User: How can a binder grip a largely helical surface where greasy side chains lie among charged ones? The site is on the MPN domain of the UPF0758 protein Smlt0399 from Stenotrophomonas maltophilia, and the binder is a nanobody.

Target: VGNNPAAVGRYLQHRLRGQAREVFMALFLDNRHRLIACEELFHGTINAAPVYPREVVRRALLHNAAAVILSHNHPSGDPEPSSADTRITDELQQALAMVDVRLLDHFVVGEGRPVSFAERGLL

Starting nanobody: EVQLVESGGGLVQPGRSLTLSCAASGFLVGEFLMGWYRQAPGKQRELVAAILGDGTIYADSVKGRFTISRDNAKNSIYLQMNSLRPEDTALYYCAARIFSRGRKYWGQGTQVTVSS

Folding the sequences together gives this model.
């Protein structure tokens, strides 16, 4: 599942589309990129979900994950990553790297096709 | 302000055990990502073990032999190293990531040498 970005994007679109508030999700993967767990980690106000990097890392350790895919939705429908999205993604990548966990991608879900950080070269 | 002080390194024979300690000041060890890393001559620094909350992780090369633990009362973490091998010879570092500051902190390191 983790090796097919289009399939991951479709799954996340289905899961997150139409939500009234921002939901921040993590997919925890093993060394072969098979899904171990899928969790909604944070729920925010209309404009942004608070994201706590410590909690993402803690959950990755508890799952014994080798890799993580992140996702969140924009209730506005605009899937373009904000500067805040970019900053938190970079912080999470660095924190996960300390424990040898790869951040494979971050999808932003709005109306239409989700935006992949990896496809945009933002990862 | 933030300090990490490692201790407990030394010269030991193969097959023996050693316990490393890392005393922290300027933050509470129970709230942040803490880890042990090592760097052997000519090699890159590598993760040995880390702890955050109730989660731990170990490098494959030390799994089953090394144990990371935390003592909140002493504001310290430990690395119990059993069945030591010559390949475990390295400078061992304690590290912390304080998420609100977005940066890593490192100790000065303590040398572990496993040799006959």
């Amino acid at each position: 599942v983790g090796n097919n970005p289009a399939a991951v994007g479709r799954y996340l679109q289905h899961r997150l589309r139409g939500q009234a508030r921002e939901v921040f999700m993590a997919l925890f993967l093993d060394n072969r990129h098979r899904l171990i767990a899928c969790e909604e980690l944070f729920h925010g106000t209309i404009n942004a979900a608070p994201v706590y990097p410590r909690e993402v890392v803690r959950r990755a350790l508890l799952h014994n994950a080798a890799a993580v895919i992140l996702s969140h939705n924009h209730p506005s429908g605009d899937p373009e990553p904000s500067s805040a999205d970019t900053r938190i993604t970079d912080e999470l990548q660095q924190a996960l790297a300390m424990v040898d966990v790869r951040l494979l991608d971050h999808f932003v879900v709005g109306e239409g096709r989700p935006v992949s950080f990896a496809e945009r070269g933002l990862l | 302000e933030v300090q990490l002080v490692e201790s407990g390194g030394g010269l030991v024979q193969p097959g023996r055990s050693l316990t490393l300690s890392c005393a922290a000041s300027g933050f509470l060890v129970g709230e942040f990502l803490m880890g042990w890393y090592r760097q052997a001559p000519g090699k890159q620094r590598e993760l040995v073990a880390a702890i955050l909350g109730d989660g731990t992780i170990y490098a494959d090369s030390v799994k089953g032999r090394f144990t990371i633990s935390r003592d909140n009362a002493k504001n310290s973490i430990y690395l119990q190293m059993n069945s030591l091998r010559p390949e475990d010879t390295a400078l061992y570092y304690c590290a912390a990531r304080i998420f609100s500051r977005g940066r890593k902190y490192w100790g000065q390191g303590t040398q572990v040498t496993v040799s006959s």

Model: It has to bury the nonpolar groups while leaving the charges with water or a partner. All structures and shifts in binding here are computed, not measured. Numbering runs sequentially along each chain, without an antibody scheme. Every change is made in the parent, the best nanobody so far.

User: L33 in CDR1 rests on target M98 and V99, and R97 in CDR3 on target Q94, A95 and M98. Which way does affinity move with L33I plus R97W?

Model: Sharply downward, in the prediction. No reliable binding pose emerges, and neither change can be blamed individually.

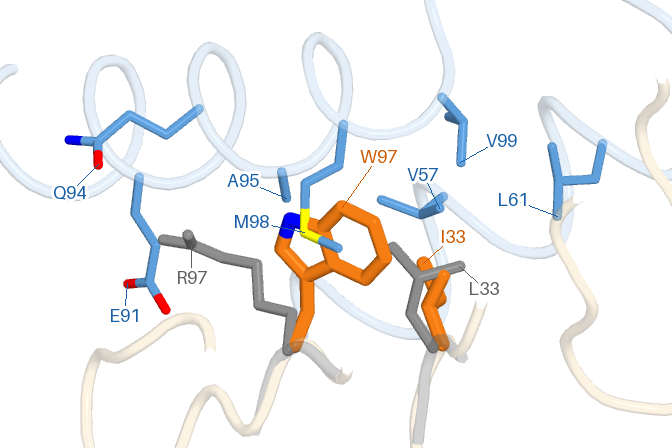
L33I and R97W overlaid on the parent's pose near target Q94, M98 and V99, with old side chains gray, new ones orange and target residues blue. Here and below, any dashes link polar atoms that lie close in one sampled model; the text goes by what most predictions agree on, which may be fewer bonds.

User: G55 in CDR2 grazes target L61 and L62, while the binder's A95 in CDR3 grazes target M98. What is expected of G55Y with A95M?

Model: Binding is likely much impaired. The model cannot place this variant confidently. Either larger side chain might crowd the interface.

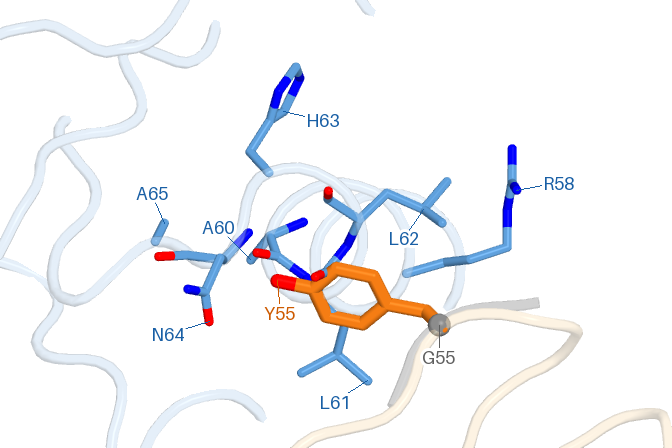
G55Y overlaid on the parent's pose near target R58, L61 and L62.

User: Which way does binding move with G55W alone, at that same glycine?

Model: Steeply downward, as modelled, with no dependable pose. A broad, rigid ring probably fits poorly beside target L61 and L62, which could apply to tyrosine too.

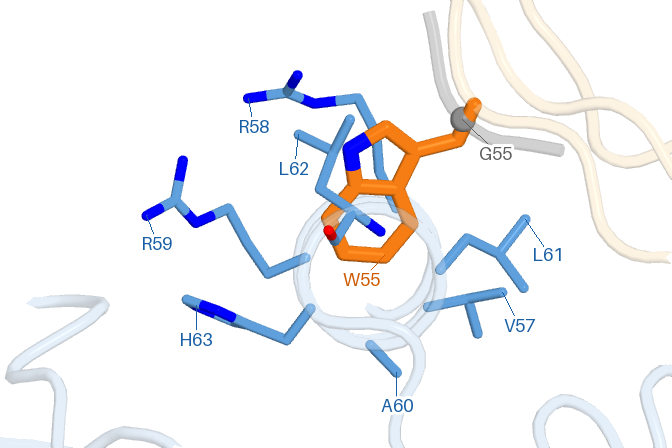
G55W overlaid on the parent's pose near target R58, L61 and L62.

User: D54 in CDR2 forms a salt bridge with target R58 and touches L62. Does D54W compromise binding?

Model: Yes, predicted binding suffers badly, and the pose is uncertain. Tryptophan removes the charge and adds considerable bulk, so the salt bridge need not be the explanation.

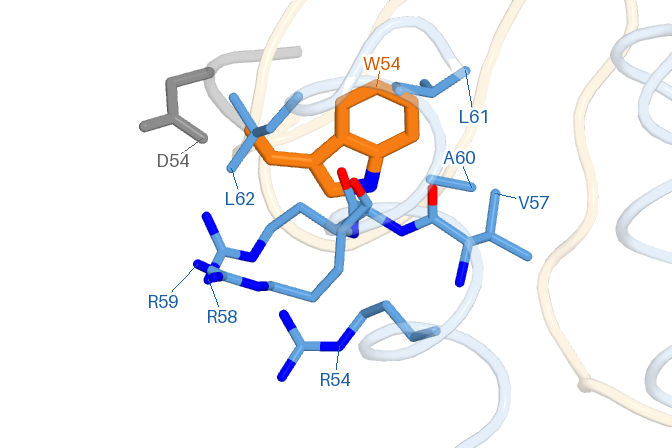
D54W overlaid on the parent's pose near target R58 and L62.

User: Back to R97, lying against target Q94, A95 and M98. Where does affinity go with R97H?

Model: Far downward, by prediction. No convincing complex forms. Histidine may be too short to cover the stretch of helix that arginine reaches.

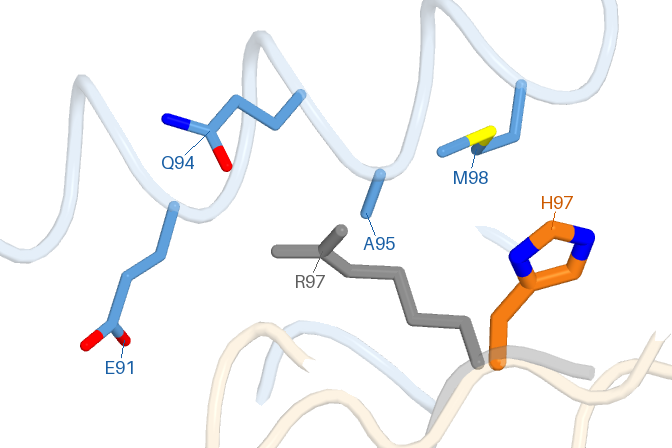
R97H beside target E91, Q94, A95 and M98.

User: I57 in CDR2 sits against target L61 and V99. How should I57K compare with the parent?

Model: Binding is likely improved, and this variant becomes the parent. Lysine keeps both contacts and adds hydrogen bonds to the backbone of target V99 and D100. Its hydrocarbon stem apparently stands in for isoleucine while its amine reaches carbonyl oxygens where the helix gives way to a loop.

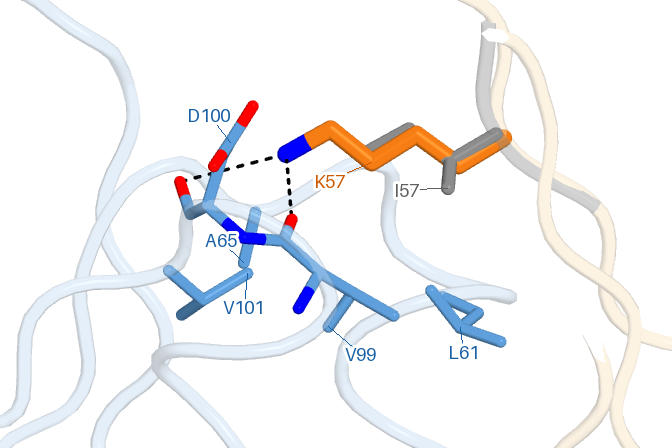
I57K beside target L61, V99 and D100.

User: L52 in CDR2 nestles against target R54, V57 and R58. Which direction does binding take with L52Y?

Model: Strongly downward in the model, which finds no trustworthy pose. The space that suits leucine may not accept a longer aromatic side chain with a polar tip.

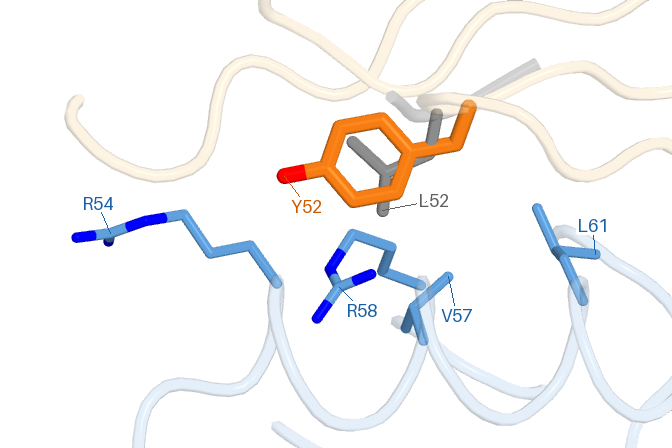
L52Y beside target R54, V57, R58 and L61.

User: G55 still only skims target L61 and L62. Tell me if G55L compromises binding.

Model: It doesn't; predicted binding strengthens, and the change is kept. L55 lies against target R58, L61 and L62, and binder L52 gains contact with L61. Binder D54 loses its bridge to R58 and its contact with L62, while binder L33 loses a contact with target V57. The new nonpolar packing seems to outweigh those losses, with leucine fitting where the aromatic rings may not.

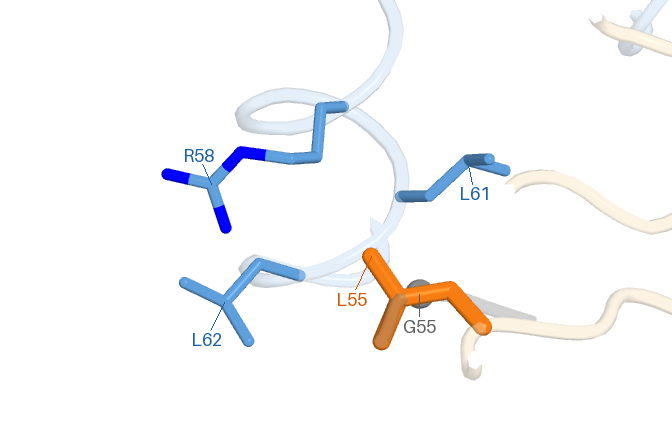
G55L beside target R58, L61 and L62.

User: In this parent, R97 hydrogen-bonds to target Q94 and leans on M98. Which way does affinity move with R97W alone?

Model: Upward, as computed, so W97 is carried forward. It covers target Q94, A95 and M98, and its broad ring plausibly repays the lost hydrogen bond. The earlier pairing with L33I may have suffered from that isoleucine, but the parent has also changed at positions 55 and 57.

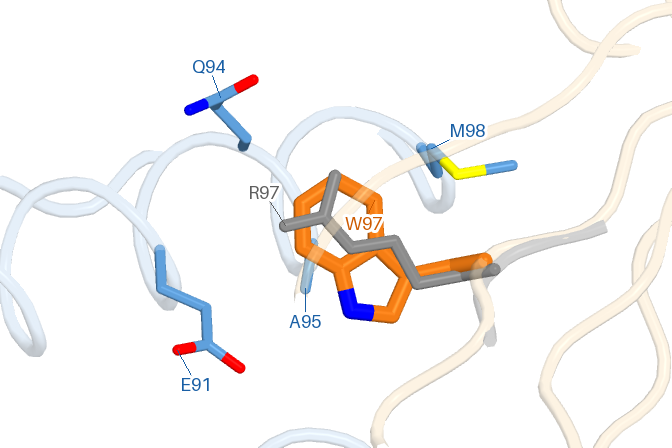
R97W beside target Q94, A95 and M98.

User: A50 in CDR2 just reaches target V99. What is the expected outcome of A50E?

Model: Binding is likely far weaker than the parent's, and no pose is secure. Glutamate would probably bury an unpaired charge against a nonpolar patch with little room.

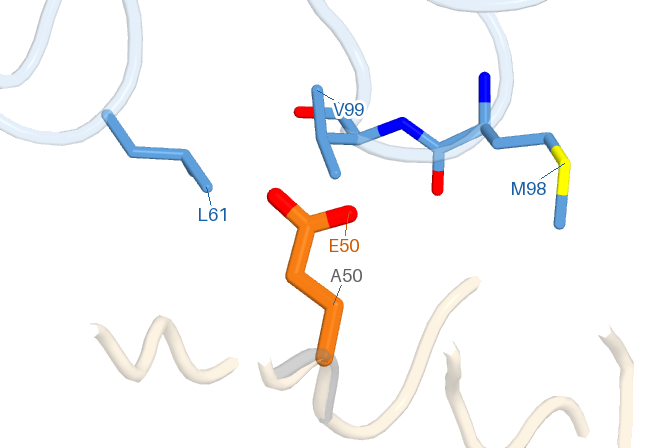
A50E overlaid on the parent's pose near target L61, M98 and V99.

User: G53 in CDR2 brushes target R54, and K104 in CDR3 rests on target M98. Where does binding go with G53D plus K104A?

Model: Upward, in the prediction, and both changes join the parent. D53 forms a salt bridge with target R54, which binder L52 no longer touches. A104 still meets target M98, now joined by framework W106. Charge pairing may help, as may the room left by lysine, but their contributions are not separated.

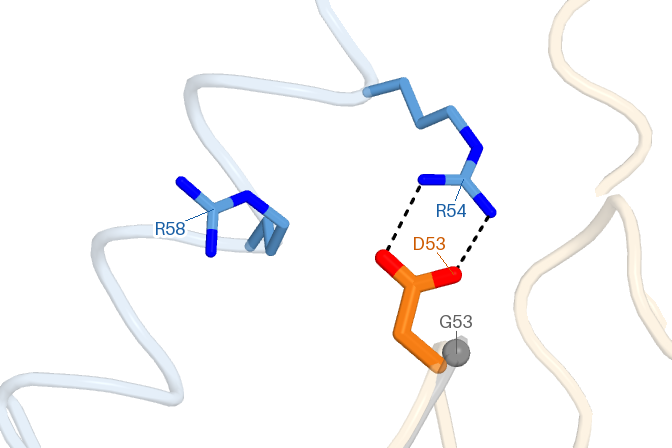
G53D beside target R54 and R58.

User: G30 in CDR1 has only glancing contact with target R54. Does G30Y compromise binding?

Model: No, predicted binding is about the same, so the parent stays. Tyrosine also hardly meets R54, suggesting that its ring lies outside the interface.

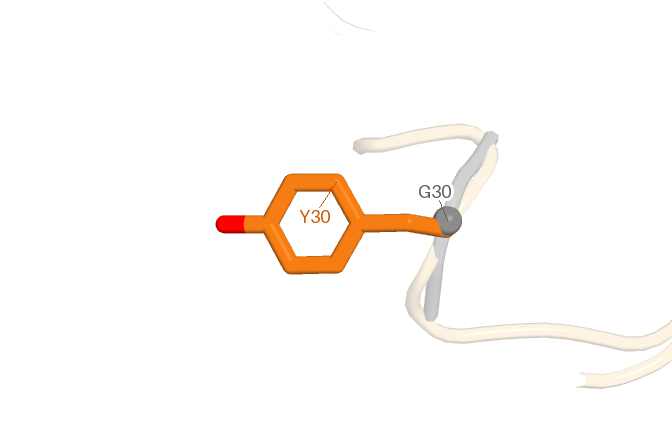
G30Y, with no target residue close enough to draw.

User: E31 in CDR1 hydrogen-bonds through its backbone to target R54. Which way does affinity move with E31D?

Model: Nowhere much; the computed affinity stays put, and E31 remains. Aspartate keeps the backbone bond, which presumably tolerates the shorter side chain.

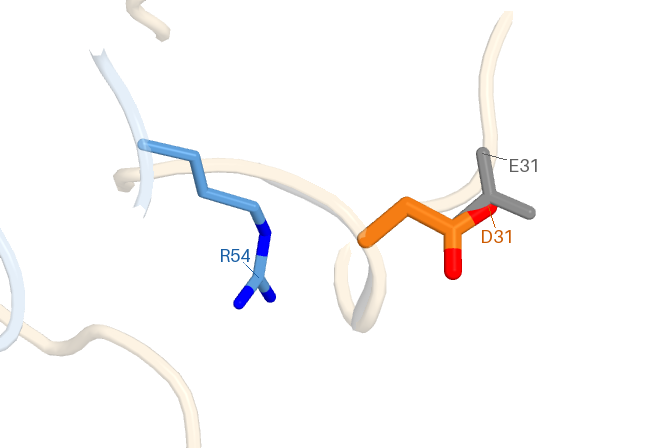
E31D beside target R54.

User: F32 in CDR1 lightly touches target R54. How is F32S expected to fare?

Model: Likely comparable to the parent, which is retained. Serine makes no lasting target contact, and binder E31 loses its backbone bond to R54. Neither interaction appears essential.

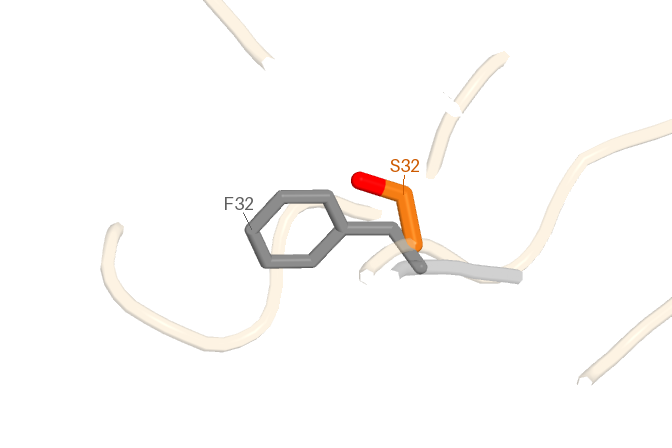
F32S, with no target residue near enough to show.

User: G102 in CDR3 grazes target E91. Which direction does binding move with G102R?

Model: It stays roughly flat in the model, so the change is not kept. Arginine lies against target E91 and forms a salt bridge with it, but also approaches target R87. Attraction and repulsion may cancel.

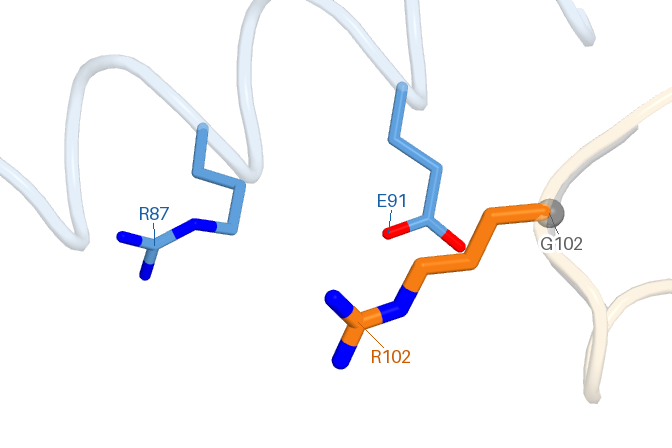
G102R beside target R87 and E91.

User: Binder K57 contacts target L61 and V99 and hydrogen-bonds to the V99 backbone, while binder A104 touches target M98. Does K57Y with A104V compromise binding?

Model: Yes, severely, according to the prediction. Y57 only skims target L61, V99 and D100, without the hydrogen bond, while V104 still meets M98. Binder F99 loses target V57, although binder L52 regains target R54. Losing lysine's contacts is a plausible cause, but valine could contribute.

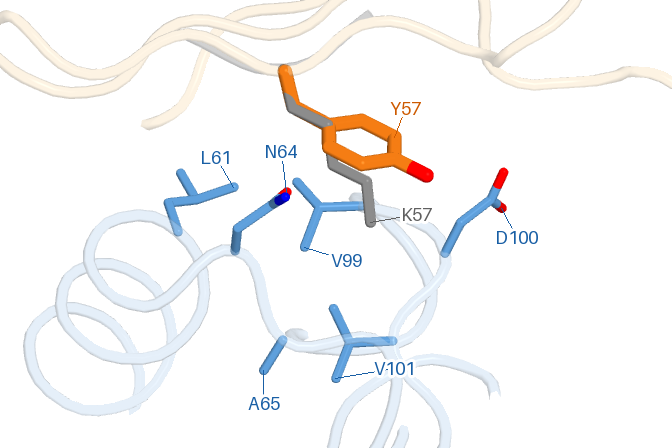
K57Y beside target L61, V99 and D100.

User: Binder E31 has its backbone bond to target R54, and binder L52 sits on target V57, R58 and L61. Where does affinity go with E31R plus L52K?

Model: Far downward, as modelled. R31 has no stable target contact, K52 retains only L61, and binder D53 loses its bridge to R54. Added positive charge near the target's arginines and lost leucine packing could both matter, though neither change is isolated.

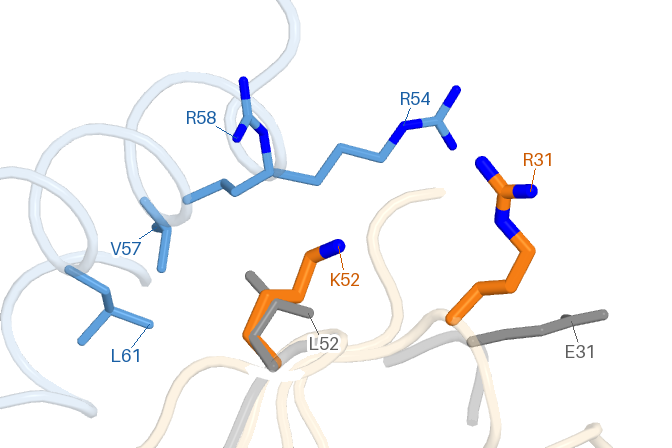
E31R and L52K with target R54, V57, R58 and L61.

User: Which design comes out best overall?

Model: The one carrying G53D, G55L, K104A, I57K and R97W. It is predicted to bind far better than the start, with a confidently modelled interface.

Final nanobody: EVQLVESGGGLVQPGRSLTLSCAASGFLVGEFLMGWYRQAPGKQRELVAAILDDLTKYADSVKGRFTISRDNAKNSIYLQMNSLRPEDTALYYCAAWIFSRGRAYWGQGTQVTVSS

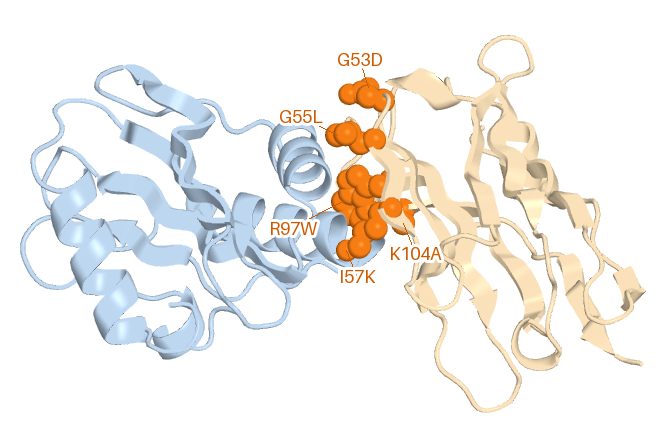
The final complex, with the target pale blue, the binder pale orange and side chains that differ from the start as orange spheres.

User: What does this target want from a binder?

Model: The predictions favor nonpolar cover for its helices, with polar partners at the edges. Around target M98 and V99, that cover comes from binder L33, W97 and A104, with framework Y37, L47 and W106; Y37 also hydrogen-bonds to the M98 backbone. Along the target helix from P53 to L62, it comes from binder F99 and leucines at 52 and 55. Lysine at binder position 57 supplies both packing and a backbone hydrogen bond. Aspartate at 53, favored together with alanine at 104, pairs with target R54.

They disfavor aromatic bulk at binder positions 52, 54 and 55, glutamate at 50 and histidine at 97. Paired changes also caution against replacing K57 or adding positive charge near target R54 and R58. Binder positions 30, 32 and 102 tolerate the changes tried, as 31 tolerates aspartate, but with no predicted gain.